# Swapping side chains on a minibinder for a bacterial plasmid maintenance system killer protein

Target, the killer protein: MTNFSVTLYVIRKGEEQELDKKYRDKRTEAFANGEFVSNFQGFSRQAEKRLEILEAATSKEILMMLPSNHFEALGGDRKSQYSIRINKQWRICFEWPDEEPKPFNIEITDYH

Starting minibinder, 65 residues: MPSLEELRRFFARLYRLLERERRQGRGPDNPEAYYGEGATPADRAEDAAEERLIYRMERLFERLQ

The target site combines a hydrophobic patch (Ile53, Ala56, Ile62, Met65, Leu66) with a charged helical stretch (Arg45, Glu48, Lys49, Arg50, Glu52) and neighbouring loops. All structures and effects on binding here are a model's predictions, presumably reasonable but not measured.

Each mutant is compared with the parent, the best design so far. Residues belong to the binder unless labelled as the target's.

## Mutant 1

Q: Do p.Phe10Tyr, p.Arg26Trp and p.Glu37Asn leave affinity intact?

A: Yes, predicted affinity is about the same, and the parent stays. In helix 1, Tyr10 gives up packing against target Leu66 but hydrogen-bonds to the backbone of target Ile53. Loop residue Trp26 removes a positive charge beside target Arg45, although Glu21 loses its salt bridge to that arginine. Gains and losses may cancel.

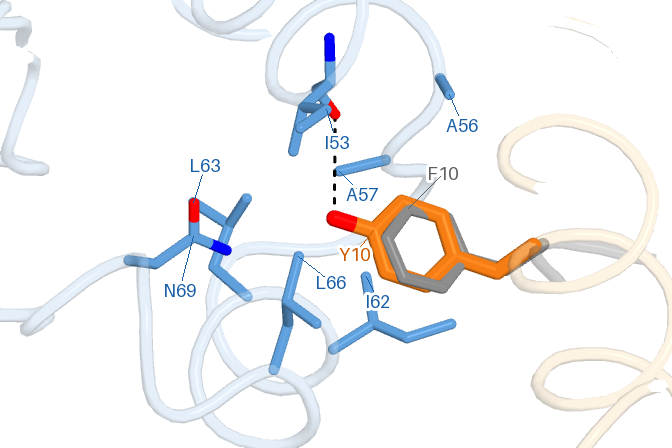
The p.Phe10Tyr swap, old side chain gray and new orange, with target residues including Ile53, Ala56 and Leu66 in blue. The close-ups each come from a single predicted structure, whose polar contacts are dashed; the description keeps to bonds found in a majority of the models.

## Mutant 2

Q: With p.Tyr35Leu and p.Glu50Phe, which way does binding move?

A: Downward: predicted binding deteriorates. In helix 3, Phe50 reaches target Ile53 and Leu66 but cannot replace the glutamate's salt bridges to target Lys49 and Arg50. In helix 2, Leu35 loses a faint contact with target Gln46. The missing charge is a plausible cause, though neither swap is tested alone.

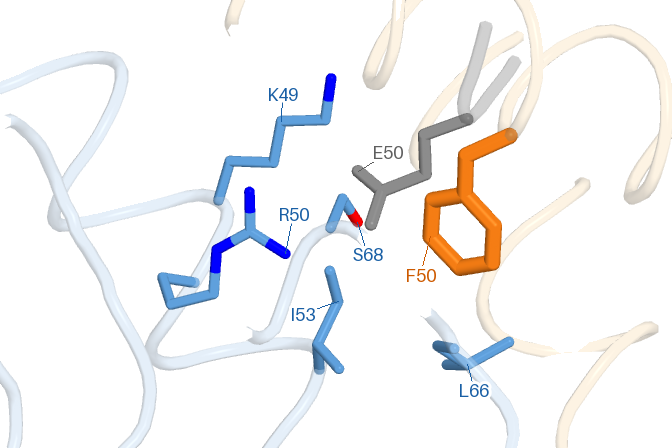
The p.Glu50Phe swap with target Lys49, Arg50, Ile53 and Leu66.

## Mutant 3

Q: How do p.Glu6His and p.Glu46Lys change binding?

A: They leave modelled binding much as it is. His6 drops the hydrogen bonds to target Thr58 and Ser59. Lys46 trades a salt bridge with target Arg85 for hydrogen bonds to the backbone of target Arg85 and Ile86, which may offset its closeness to positive target Arg50. Neither swap is kept.

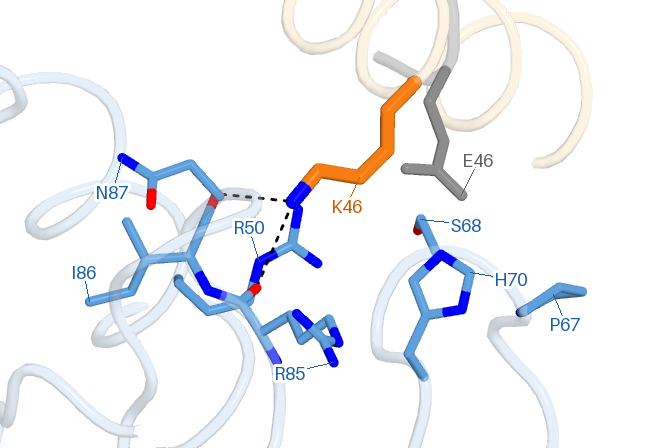
The p.Glu46Lys swap with target Arg50, Ser68, Arg85 and Ile86.

## Mutant 4

Q: Are p.Pro2Ser, p.Phe11Ile and p.Glu37Ala expected to improve, impair or maintain binding?

A: They are expected to maintain it, and the parent stays. Ser2 loses contact with target Glu61 and Ile62, and Ile11 no longer reaches target Leu66. That packing appears dispensable in this combination.

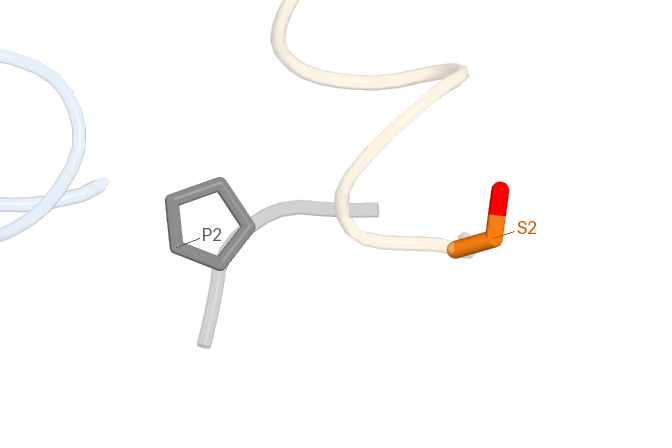
The p.Pro2Ser swap, with the old binder laid onto the new pose and no target residue close enough to draw.

## Mutant 5

Q: True or false: p.Arg26Ile, p.Glu37Asp and p.Asp43Glu would boost affinity.

A: True, predicted affinity goes up, and this mutant becomes the parent. Ile26 rests against target Arg45 without the former charge repulsion. Loop residue Asp37 forms a backbone-to-backbone hydrogen bond with target Gly42, previously only brushed. Glu43 exchanges a salt bridge with target Arg85 for packing against target Lys88, while Glu21 switches its salt bridge from target Arg45 to Lys49. Any of these could contribute.

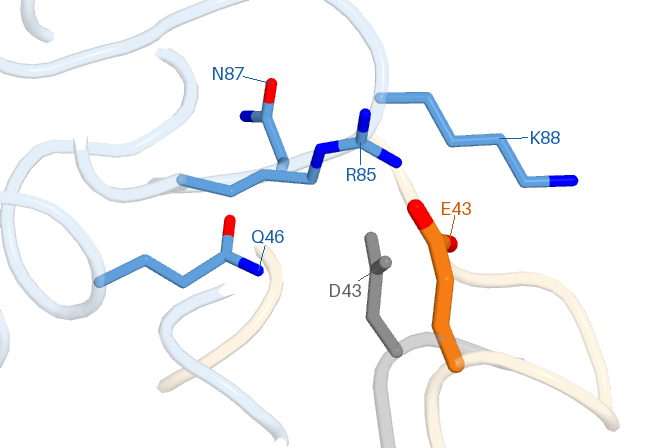
The p.Asp43Glu swap with target Gln46, Arg85, Asn87 and Lys88.

## Mutant 6

Q: Is affinity preserved with p.Arg13Ala, p.Ile26Asp and p.Tyr34Trp?

A: No, computed affinity drops. Ala13 keeps little of the arginine's contact with target Ala56, and Tyr35 leaves target Gln46. Trp34 touches the same residues as the tyrosine, and Asp26 gains a salt bridge to target Arg45. Lost packing may outweigh the new charge pair.

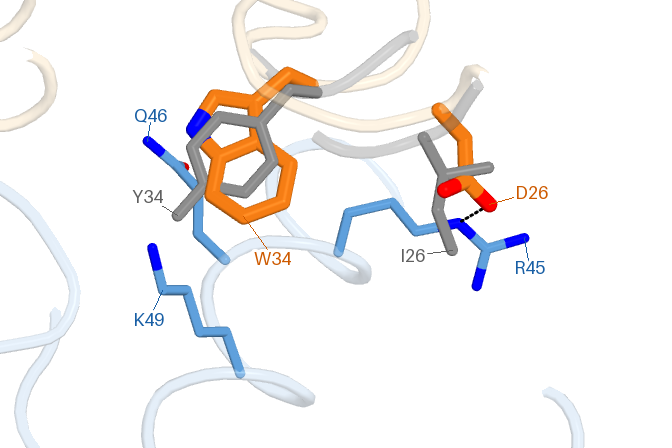
The p.Tyr34Trp and p.Ile26Asp swaps with target Arg45, Gln46 and Lys49.

## Mutant 7

Q: In which direction, if any, do p.Leu18Pro and p.Glu51Lys shift binding?

A: Downward: modelled binding weakens. Both original residues only graze target Lys49, so their direct contacts explain little. Proline may distort helix 1, where Glu21 loses its salt bridge to target Lys49, and Lys51 brings a positive charge near that same lysine.

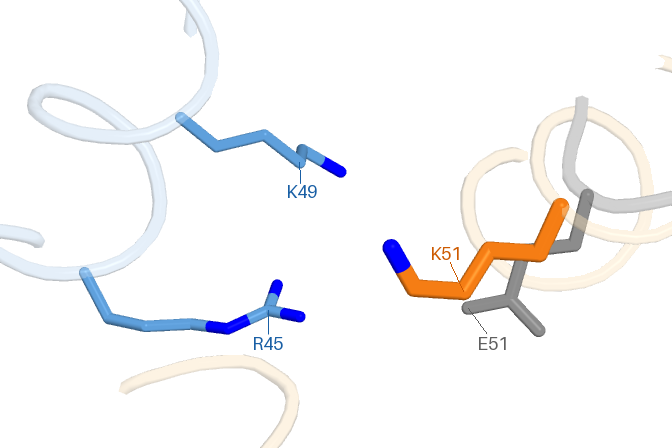
The p.Glu51Lys swap with target Arg45 and Lys49.

## Mutant 8

Q: Briefly, what do p.Leu14Phe, p.Asp37Phe and p.Glu46Arg do to binding?

A: They erode predicted binding severely, and the pose shifts. Phe37 abandons target Gly42 for target Gln46, Lys49 and Arg50. Arg46 loses hold of target Ser68 and His70, while Phe14 spreads beyond target Ile53 onto Lys49 and Leu66. The larger side chains may gain contacts at the expense of the overall fit.

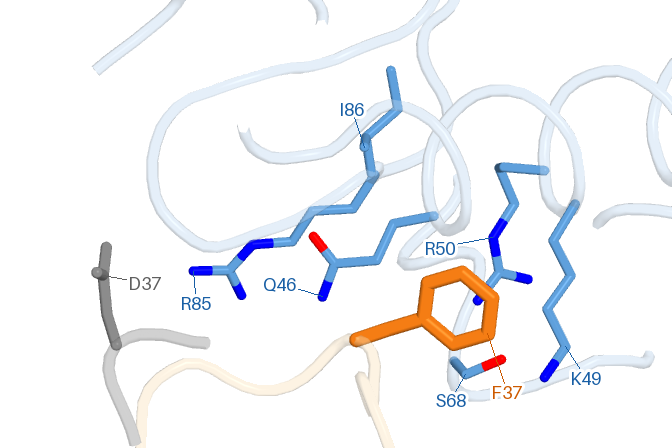
The p.Asp37Phe swap, old binder laid onto the new pose, with target Gln46, Lys49 and Arg50.

## Mutant 9

Q: Are p.Leu17Phe and p.Ile26Tyr likely to improve, impair or maintain binding?

A: They are predicted to improve it, and this mutant becomes the parent. Where Leu17 meets only target Glu52, Phe17 lies across target Glu48, Lys49 and Glu52, whose side-chain carbons can support a ring. Tyr26 stays against target Arg45, and aromatic rings generally suit arginine. Arg13 also takes over from Arg20 in pairing with target Glu52. Either swap, or both, may be responsible.

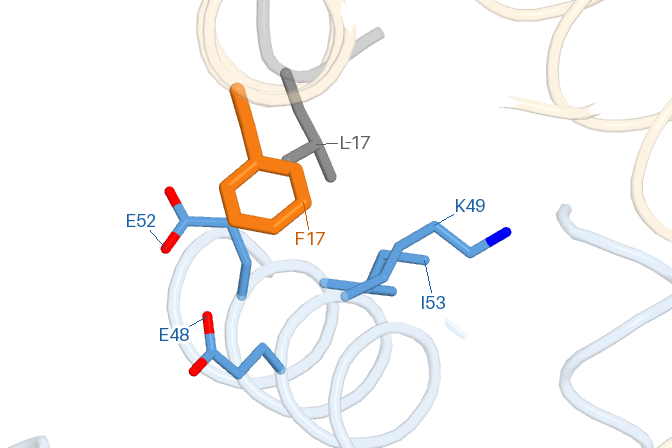
The p.Leu17Phe swap with target Glu48, Lys49, Glu52 and Ile53.

## Mutant 10

Q: True or false: p.Tyr26Leu, p.Tyr34Met and p.Tyr55Glu would raise affinity.

A: False; predicted affinity goes down. Leu26 only skims target Arg45, though Met34 still rests against it, and Asp37 loses its backbone bond to target Gly42. Position 55 has no lasting target contact before or after. Removing the rings around target Arg45 may loosen this region.

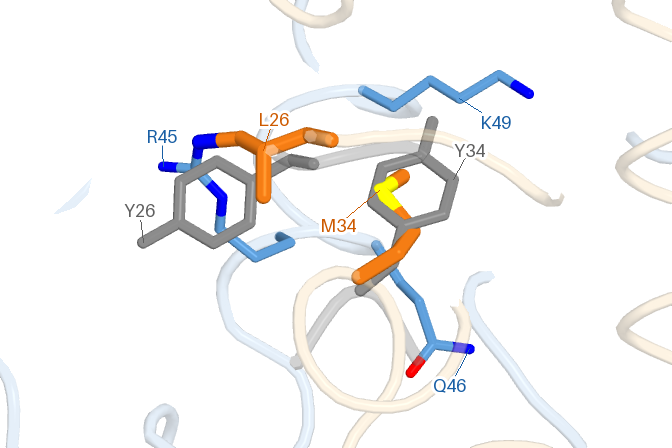
The p.Tyr34Met and p.Tyr26Leu swaps with target Arg45, Gln46 and Lys49.

## Mutant 11

Q: Do p.Phe10Tyr, p.Arg13Trp and p.Gly38Gln leave affinity intact?

A: No, computed affinity falls sharply. Tyr10 again loses target Leu66. Trp13 replaces the salt bridge to target Glu52 with a hydrogen bond and releases target Glu55. Gln38 reaches target Gly42, Phe43 and Trp90 but forfeits the glycine's backbone bond to target Asn87. Since mutant 1 tolerates Tyr10, the other swaps are likelier causes, although the parent differs.

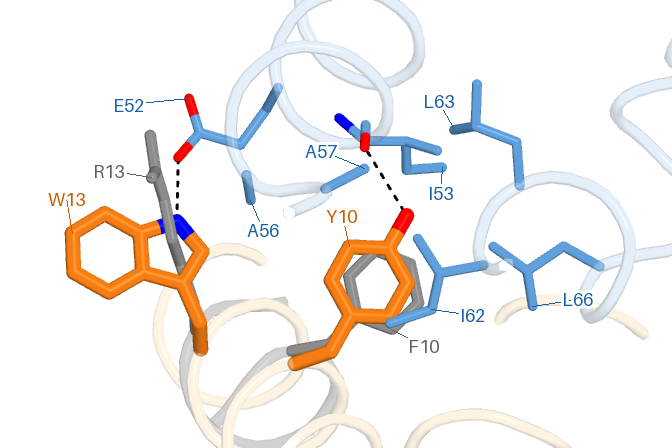
The p.Phe10Tyr and p.Arg13Trp swaps with target Glu52, Ile53, Ala56 and Leu66.

## Mutant 12

Q: For p.Tyr35Thr with p.Glu50Ile, what is the direction of any change in binding?

A: Steeply downward, by prediction. Ile50 retains target Leu66 but loses target Ser68 and the salt bridges to target Lys49 and Arg50. Thr35 falls short of target Gln46, and Tyr34 leaves target Arg45. As in mutant 2, hydrophobic contact seems a poor substitute for charge pairing, but position 35 changes too.

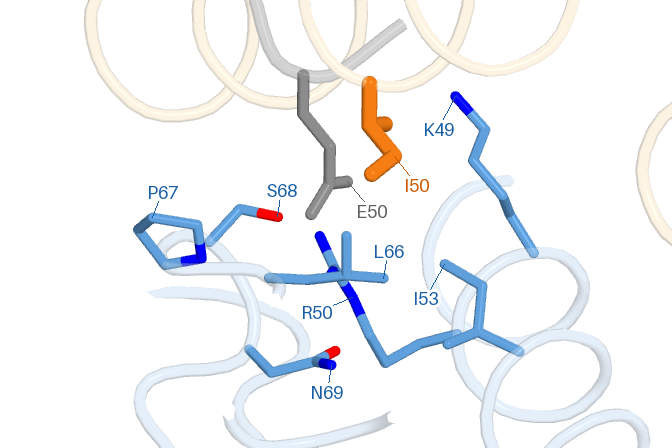
The p.Glu50Ile swap with target Lys49, Arg50, Leu66 and Ser68.

## Mutant 13

Q: In short, how do p.Tyr34Glu, p.Gly36Arg and p.Asp47Ala affect binding?

A: They erode modelled binding. Ala47 cannot form the aspartate's salt bridges to target Lys49 and Arg50. Glu34 gains one with target Arg45, while Arg36 finds no stable partner. Asp37 moves its hydrogen bonding from target Gly42 to Ser44 and Arg45, so a rearranged loop may add to the cost.

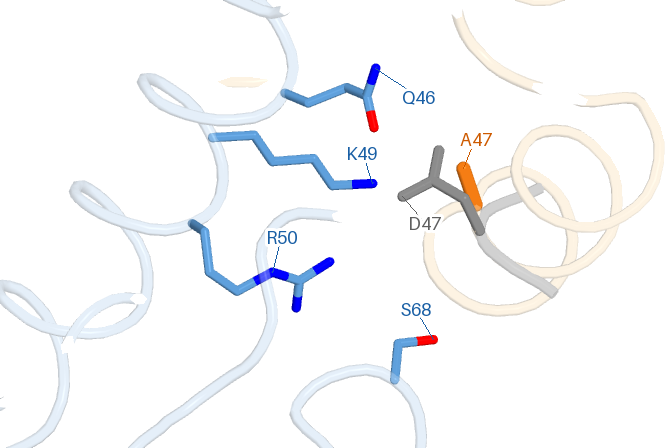
The p.Asp47Ala swap with target Gln46, Lys49, Arg50 and Ser68.

## Mutant 14

Q: Would p.Leu14Gly, p.Tyr26Gln and p.Glu50Leu improve, impair or maintain binding?

A: They are expected to impair it greatly. Gly14 gives up packing against target Glu52 and Ile53 and may destabilize helix 1. Gln26 hardly reaches target Arg45, and Leu50 loses the salt bridges to target Lys49 and Arg50. Here a hydrophobic position 50 accompanies a decline even with Tyr35 present.

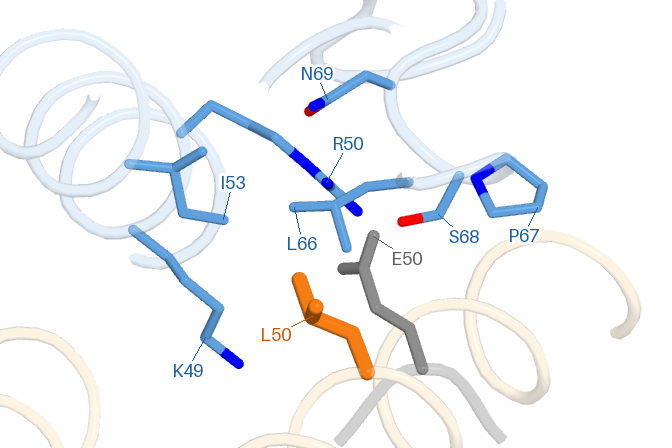
The p.Glu50Leu swap with target Lys49, Arg50, Leu66 and Ser68.

## Mutant 15

Q: True or false: p.Leu7Phe, p.Asp47Ser and p.Leu53Phe would increase affinity.

A: False; predicted affinity stays about level, and the parent remains. Phe7 keeps the contact with target Met65, and Phe53 settles against target Leu66. Ser47 replaces its salt bridges with hydrogen bonds to target Gln46 and Lys49. A neutral polar group may suffice there, or the added packing may compensate.

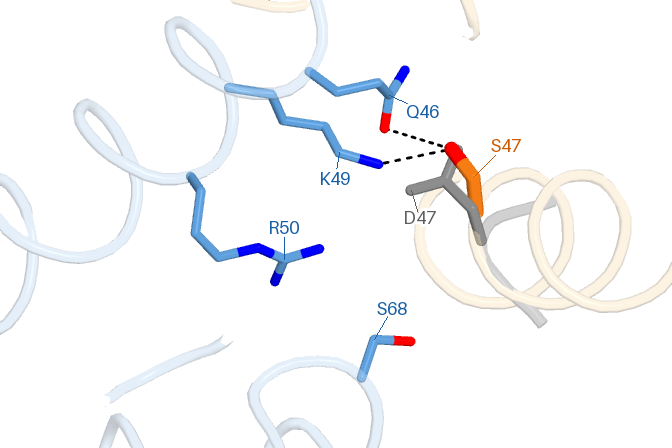
The p.Asp47Ser swap with target Gln46, Lys49, Arg50 and Ser68.

## Mutant 16

Q: Is affinity unchanged by p.Ala33Asp and p.Tyr35Asn?

A: No, modelled affinity drops. Asp33 turns a glancing contact with target Arg45 into a salt bridge, but Tyr34 comes off that arginine and Asn35 loses target Gln46. As in mutants 6 and 13, a new charge pair here does not appear to repay the accompanying losses.

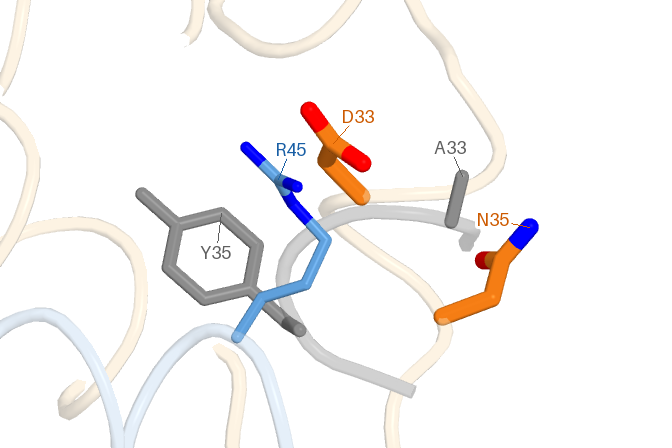
The p.Tyr35Asn and p.Ala33Asp swaps, old binder laid onto the new pose, with target Arg45.

## Mutant 17

Q: Which way does binding go with p.Tyr26Leu, p.Tyr34Glu and p.Glu51Asn?

A: Downward: computed binding deteriorates. Leu26 and Glu34 still touch target Arg45, with Leu26 adding a backbone hydrogen bond, but neither offers a ring. Asn51 reduces a salt bridge with target Lys49 to a hydrogen bond. Asp37 loses its bond to target Gly42, as in mutant 10, suggesting that the tyrosines help position this loop.

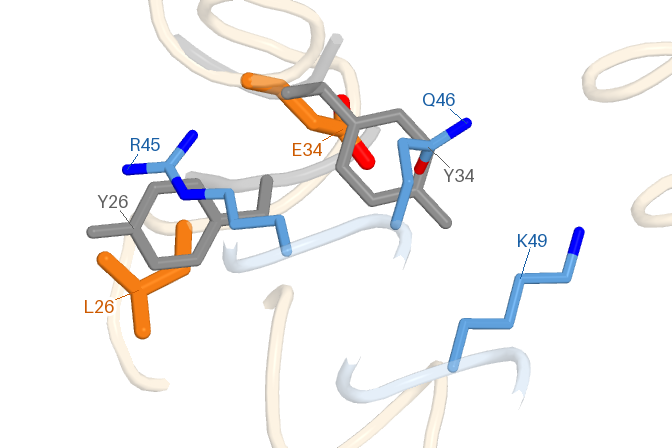
The p.Tyr34Glu and p.Tyr26Leu swaps with target Arg45, Gln46 and Lys49.

## The final design

The best design overall is mutant 9: MPSLEELRRFFARLYRFLERERRQGYGPDNPEAYYGDGATPAERAEDAAEERLIYRMERLFERLQ

Relative to the start, it carries p.Leu17Phe, p.Arg26Tyr, p.Glu37Asp and p.Asp43Glu. It is predicted to bind far better, and its interface is modelled with confidence.

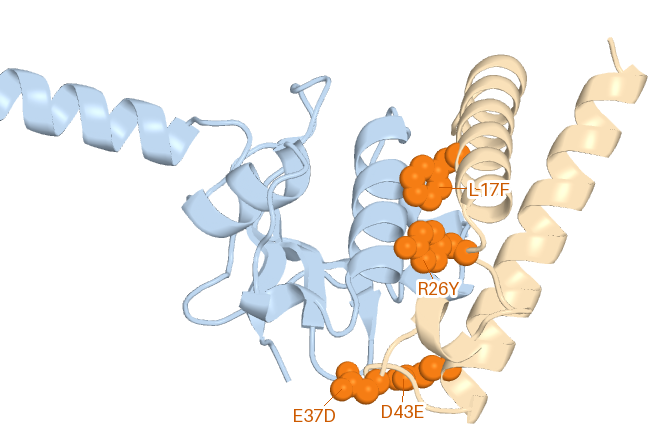
The whole final complex, target pale blue and binder pale orange, with side chains that differ from the start as orange spheres.

## What this target wants from a binder

Because every mutant combines swaps, preferences at single positions are inferences. On helix 1, the predictions favor Phe10 and Leu14 against the target's hydrophobic patch, Arg13 paired with target Glu52, and an aromatic ring at 17 across target Glu48, Lys49 and Glu52.

In the middle of the binder, they favor tyrosines at 26 and 34 against target Arg45, and at 35 beside target Gln46. Asp37 and Gly38 supply backbone hydrogen bonds to target Gly42 and Asn87.

On helix 3, they favor negative charge facing target Lys49 and Arg50, above all Glu50. Position 47 appears to suit an acidic or small polar side chain, and Glu51 adds another partner for target Lys49.

The predictions argue against hydrophobic residues at 50, glycine or proline within helix 1, bulky residues at 36 to 38, and sacrificing packing for extra salt bridges to target Arg45.